# A minibinder against a PqqD family protein

The starting design was a 71-residue minibinder that laid a short strand alongside a strand of its target, a PqqD family protein from unclassified Zetaproteobacteria. All structures and binding effects here were computed, and none was measured.

Target sequence: MPLPEHPEKIANLSSEELEGLDEVIYVRPDTGASFSLNLTAAAVLDLCDGKRSRTDIAGIIAGGTGGGTDMTRVCDDVDTILKQFVDCGLIRAAD

Starting design: MNKEIKPYVKKIIEAFREIRKMRKEGKSYSDYFYWLQKNFNVGIVYPDSDKMTEEELEKREEEYEEFFKKL

In silico complex, binder last:
């Protein structure tokens, strides 16, 4: 299945920040599956609002700074994370 | 609030132990990401973890254990 162009986090995810660990736990309410996301992955998931494109997300993750950021690498990392989110059911699959 | 997550943090600690075993067997992040979902109902979304050393992974597990003790 291709990645959704406008990724959207599933409804009713439970989340808790792990104070001191710089990570977030998400729990799927339908399966009880537990996911620990590092800060980058958590930031990507937070941006999956059904309105931002994959490129919009990558731009925000890169921080918008010129010159010092390899945008190709950031895009690849974001695509990898999004594929994992589709595979584990944290974002809606493409139609 | 923090106490509601205690069983999930425990599963994450167990998952890190499995990751370290699978890394010693030569498996990659992709291999253990999917294995953990099937066998532990857990995901650890660390796309850069193949670049982490065994010492870094062990330290991360220890940090989770310390967090677990505080819950």
């Amino acid at each position: 299945m291709p990645l959704p162009e406008h990724p959207e986090k599933i409804a009713n995810l439970s989340s808790e920040e792990l104070e001191g660990l710089d990570e977030v736990i998400y729990v799927r309410p339908d399966t009880g599956a537990s996911f620990s996301l590092n800060l980058t992955a958590a930031a990507v998931l937070d941006l999956c609002d059904g309105k931002r494109s994959r490129t919009d997300i990558a731009g925000i993750i890169a921080g918008g700074t010129g010159g010092g950021t390899d945008m190709t690498r950031v895009c690849d990392d974001v695509d990898t994370i999004l594929k994992q989110f589709v595979d584990c059911g944290l974002i809606r699959a493409a139609d | 609030m923090n106490k509601e997550i205690k069983p999930y943090v425990k599963k994450i600690i167990e998952a890190f132990r499995e990751i370290r075993k699978m890394r010693k067997e030569g498996k990659s992040y992709s291999d253990y990401f999917y294995w953990l979902q099937k066998n532990f109902n857990v995901g650890i979304v660390y796309p850069d973890s193949d670049k982490m050393t065994e010492e870094e992974l062990e330290k991360r597990e220890e940090e989770y254990e310390e967090f677990f003790k505080k819950l």

At the centre, binder G43 and V45 paired through their backbones with target S34 and S36. The binder's first and third helices covered a patch including target L18, L21, I25 and V27, while its second helix faced target Q84, D87 and C88. Each new design was made from the current lead, initially this starting design, and compared with it.

Design 1. We begin with Y64F, in the binder's third helix. The tyrosine had rested on target L18, L21 and E23 and hydrogen-bonded to E23 and S36. Introducing Y64F increased the predicted affinity, and this became the current lead. The phenylalanine kept L21 and E23 but lost L18 and the hydrogen bonds. Those bonds may not have repaid the cost of taking a hydroxyl out of water.

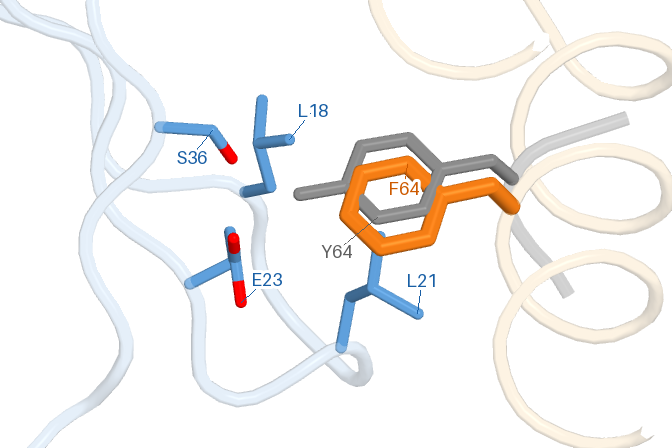
Y64F beside target L18, L21, E23 and S36, with the old side chain gray, the new one orange and the target's residues blue. In every panel, a dashed line is a polar contact in that particular model; only those that persist from model to model count as bonds in the text.

Design 2. Next came Y8L, W35Y, V45I and D48N together. Binder Y8 had touched target I25, V27 and S34, while V45, on the strand, lay against L37 and A41. D48 only grazed target N38, and W35 had no lasting contact. With these changes, the binder was predicted to bind more avidly, and all four were carried forward. L8 kept I25 and V27, while Y35 and N48 stayed clear of the target. I45 preserved the backbone pairing and now met target F35, L37, Q84 and F85. A fuller fit in that largely hydrophobic site is a plausible reason, though no single change can take the credit.

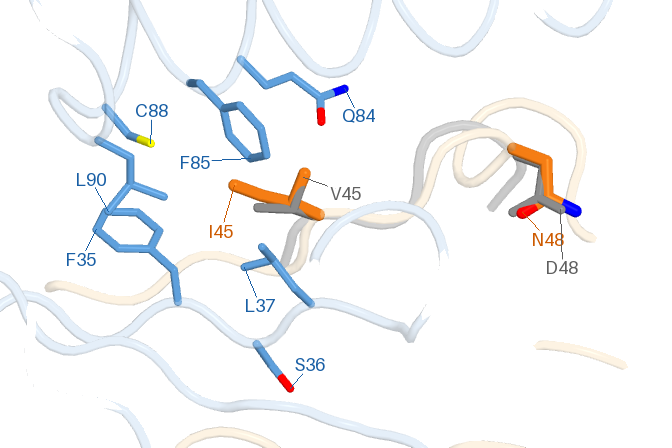
V45I and D48N, with target residues including F35, L37, Q84 and F85.

Design 3. D31E in the second helix was paired with N48D, which restored a loop aspartate. Neither old residue touched the target steadily. For predicted binding, the pair was about neutral, and the current lead stood. The new residues made no steady contact either, which suggests that removing the charge at 48 had not been the main benefit in design 2.

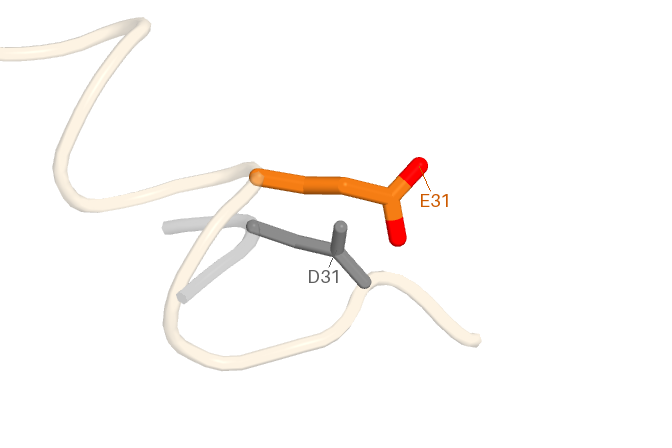
D31E, with no target residue near enough to be drawn.

Design 4. F67Y added a hydroxyl to a third-helix ring that sat on target L18 and L21. After F67Y, the computed affinity was about the same, and the change was not kept. Tyrosine covered the same leucines, so the ring seemed to matter more than its tip.

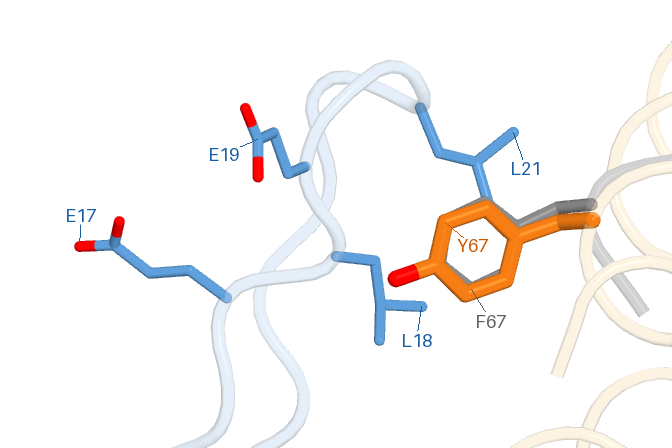
F67Y near target E17, L18, E19 and L21.

Design 5. F67Y returned alongside F33K, which replaced a second-helix ring lying on target Q84 and C88. Introducing the pair raised the predicted affinity, and both entered the current lead. K33 formed a salt bridge with target D87, and Y67 stayed on its leucines. Binder Y46 gained a backbone hydrogen bond to target Q84, while binder Y29 and Q37 lost some packing. Because F67Y alone had been neutral, the lysine was the likely cause, probably by complementing the acidic side of that target helix.

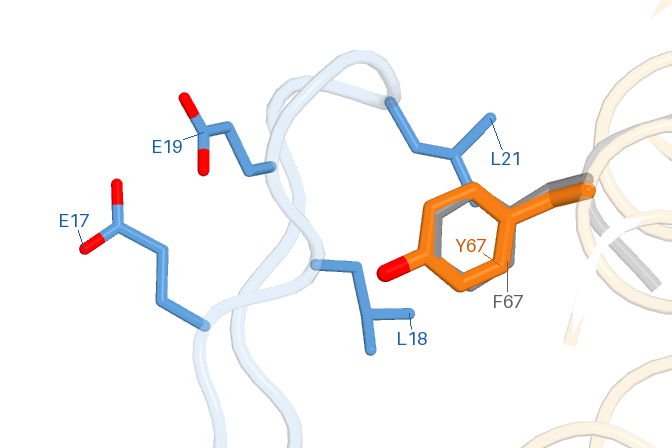
F67Y, one of this design's changes, beside target L18, E19 and L21.

Design 6. G43S put a side chain in the middle of the binder's strand, where glycine had made only backbone bonds to target S34 and S36. With G43S, the binder may well bind more avidly, according to the prediction, and this became the current lead. Serine kept the pairing and reached target C88, and binder S49 gained a hydrogen bond to target Q84. Although binder V42 and I45 gave up some packing, serine may have filled a small gap while steadying the strand better than glycine.

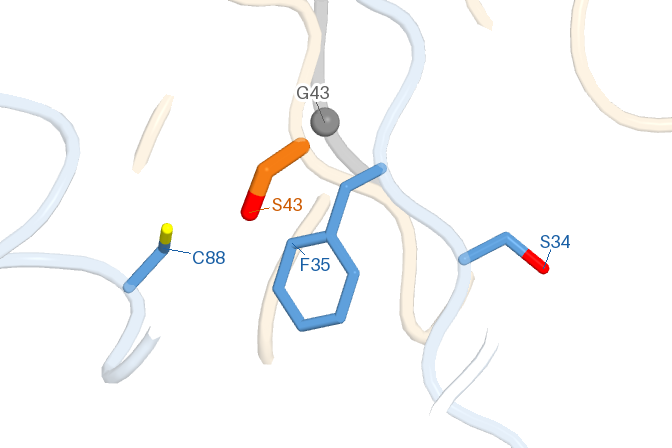
G43S among target S34, F35 and C88.

Design 7. S43T added a methyl group to that serine, which had been touching target C88. For binding, S43T was predicted to be detrimental, and serine stayed. Threonine preserved the backbone pairing but met target F35 in place of C88, and the bond from binder S49 to target Q84 disappeared. The space was perhaps too tight for a branched side chain.

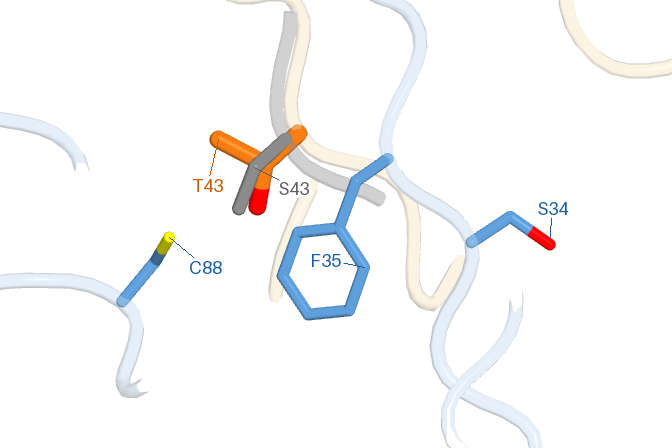
S43T among target S34, F35 and C88.

Design 8. This design combined I5H, L8Q, Q37V and S43M. Binder I5 had lain on target E16 and L18, L8 on I25 and V27, and S43 on C88, while Q37 brushed D87 and C88. After these changes, the predicted affinity was far lower, and none was kept. H5 retained its neighbours, Q8 traded V27 for a hydrogen bond to S34, and V37 lost touch. M43 reached F35 and C88, but the bond from binder S49 to target Q84 broke again. Crowding at 43 and polar groups on a hydrophobic patch could both have contributed.

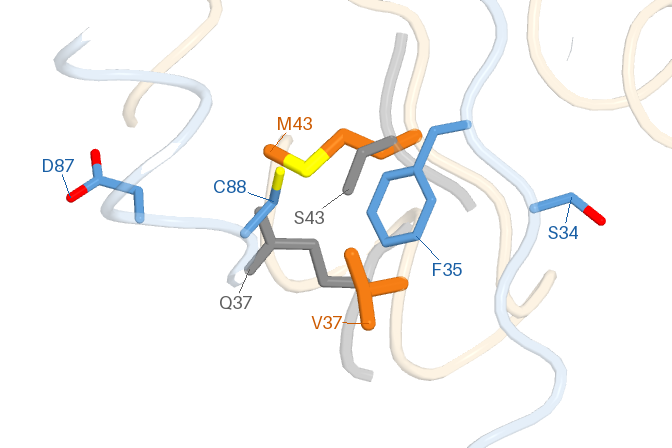
S43M and Q37V near target S34, F35, D87 and C88.

Design 9. E61A shortened a third-helix residue with no steady target contact. Introducing E61A decreased the modelled affinity, so it was dropped. Alanine made no contact either, though binder S43 slipped off target C88. The effect was presumably indirect, and the contacts do not really explain it.

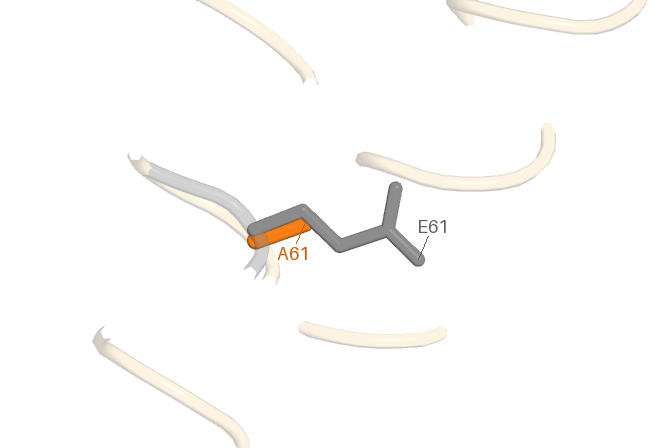
E61A, with no target residue within drawing distance.

Design 10. Q37M replaced the second-helix glutamine that only skimmed target D87 and C88. With Q37M, the binder was expected to bind much as before, and the current lead was unchanged. Methionine did settle against C88, but extra contact at this edge apparently added little.

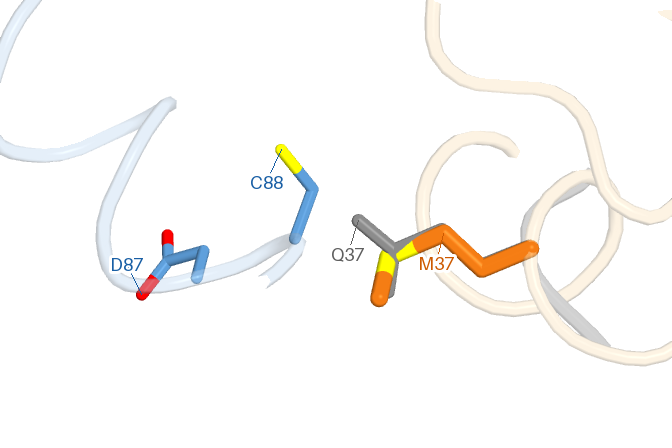
Q37M beside target D87 and C88.

Design 11. Here the changes were I5L, V9A, Y29F and Y46N. Binder I5 and V9 had shared target L18, and Y29 barely reached Q84. Y46, just past the strand, had spanned target E23, L37 and N38, with a hydrogen bond to E23. For predicted binding, this set was strongly detrimental, and it was discarded. L5 and A9 both lost L18, while F29 remained marginal. N46 hydrogen-bonded to N38 but let go of E23 and L37. New contacts appeared elsewhere, yet probably could not replace the lost hydrophobic cover and the reach of the tyrosine.

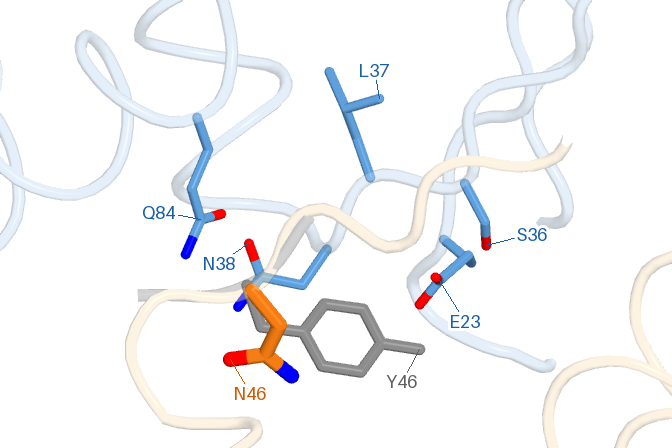
Y46N among target E23, S36, L37, N38 and Q84.

Design 12. I5L came back, now with S43G. The isoleucine had contacted target E16 and L18, and the serine C88. After this pair, the computed affinity was lower, and the current lead held. L5 kept both neighbours this time, while G43 lost C88 and binder S49 lost its bond to target Q84. This reversed the contact shifts of design 6, making the glycine the likelier cause.

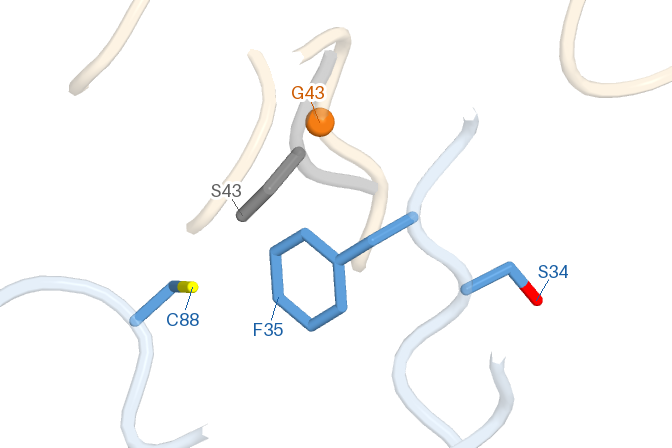
S43G near target S34, F35 and C88.

Design 13. S43G, again replacing the serine that touched target C88, was combined with E4K at a first-helix position with no steady contact. Introducing them decreased the predicted affinity, and neither was retained. K4 only grazed target E16, and the contacts around the strand shifted as in design 12. The shared result again pointed to the loss of serine.

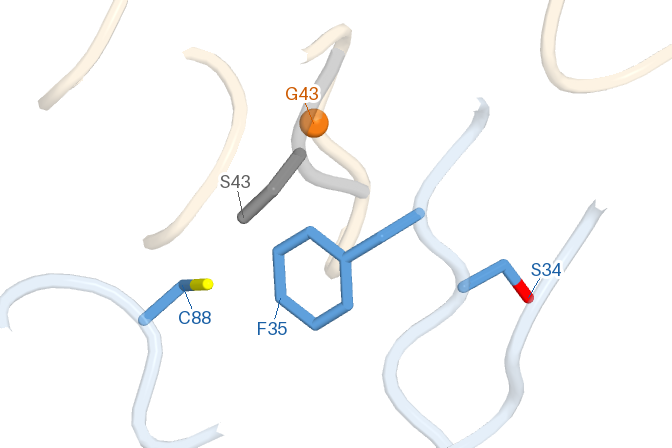
S43G, one change of this pair, with target S34, F35 and C88.

Design 14. This design made the changes K33E, Q37N, I45Q and Y67E. Binder K33 had paired with target D87, Q37 had brushed D87 and C88, I45 had nestled against L37, Q84 and F85, and Y67 had covered L18 and L21. With these changes, the binder was predicted to bind far less avidly, and the design was set aside. E33 lost the salt bridge, N37 made no steady contact, and E67 left L18. Q45 still lay against L37 and F85, but as a polar amide. Like charges and poorly matched hydrophobic sites are both plausible causes, and their shares cannot be separated.

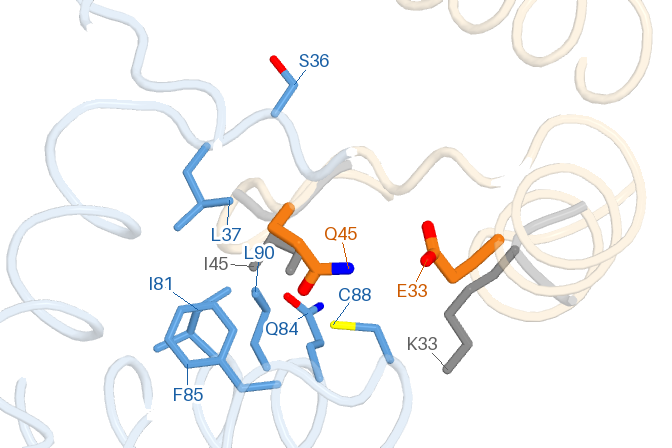
I45Q and K33E, with target residues including L37, I81, Q84, F85 and C88.

Design 15. I44V trimmed a strand residue that only lightly touched target S36 and Q84. For modelled binding, I44V was detrimental, so isoleucine remained. Valine made the same light contacts, which leaves the result unexplained, although the larger side chain might have supported the binder's own fold.

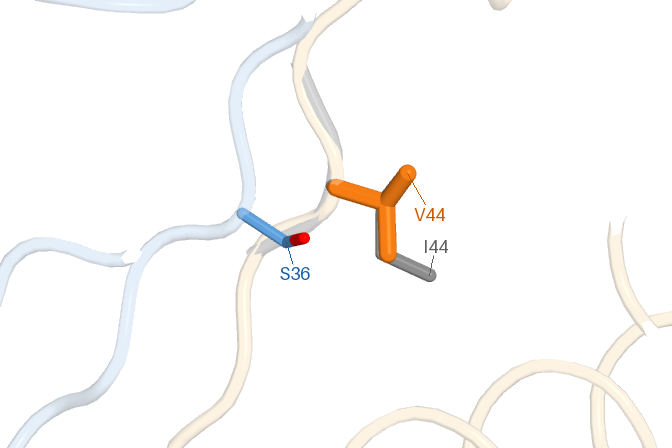
I44V beside target S36.

Design 16. Y67F removed the hydroxyl from the ring on target L18 and L21. After Y67F, the predicted affinity was essentially the same, and tyrosine stayed. Phenylalanine covered the same leucines, echoing design 4.

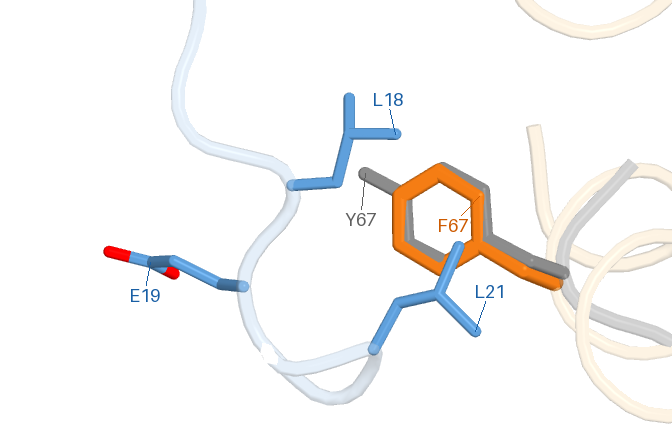
Y67F near target L18, E19 and L21.

Design 17. K38E reversed the charge of a second-helix residue with no lasting target contact. Introducing K38E left the predicted affinity about unchanged, and it was not adopted. The glutamate also stayed clear, presumably too far away for its charge to matter.

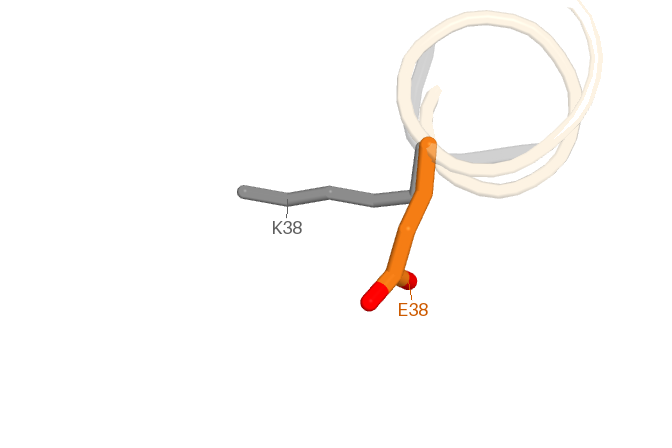
K38E, with no target residue close enough to show.

Design 18. Q37M and Y67F were combined, replacing the glutamine that skimmed target D87 and C88 and the tyrosine on L18 and L21. With both, the binder was expected to bind about as before, and the current lead stood. M37 rested on C88 and F67 on the leucines, and the changes seemed to add as little together as apart.

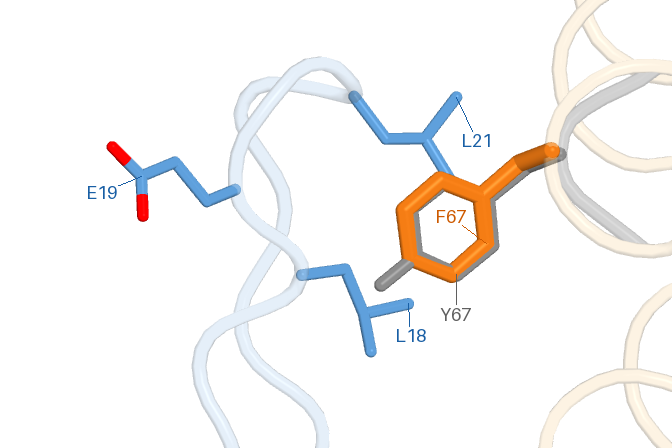
Y67F, one change of this pair, beside target L18, E19 and L21.

The best overall was design 6, carrying Y8L, F33K, W35Y, G43S, V45I, D48N, Y64F and F67Y. It was predicted to bind far better than the starting design, with a confidently modelled interface.

Final design: MNKEIKPLVKKIIEAFREIRKMRKEGKSYSDYKYYLQKNFNVSIIYPNSDKMTEEELEKREEEFEEYFKKL

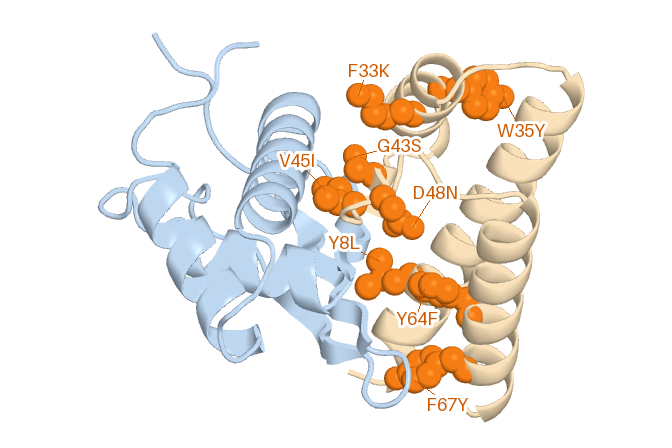
The final complex, with the target pale blue, the binder pale orange and the side chains that differ from the start as orange spheres.

So what does this target want? The predictions favored a binder strand paired with target S34 and S36, with serine at binder position 43 in preference to glycine or anything larger that was tried. They favored isoleucine at 44 and, on evidence from combined changes, a hydrophobic residue at 45 against target L37 and F85, and tyrosine at 46 across E23, L37 and N38.

On one flank, the favored design covered target L18, L21, I25 and V27 with aliphatic residues at binder 5, 8 and 9, phenylalanine at 64, and either phenylalanine or tyrosine at 67. Its charges complemented the target's acids, with binder R60 meeting E23 and, on the other flank, K33 meeting D87. The predictions argued against crowding position 43 and, less directly, against making hydrophobic contacts smaller or polar, or facing D87 with an acid. They also favored keeping binder E61, even though it had no steady contact with the target.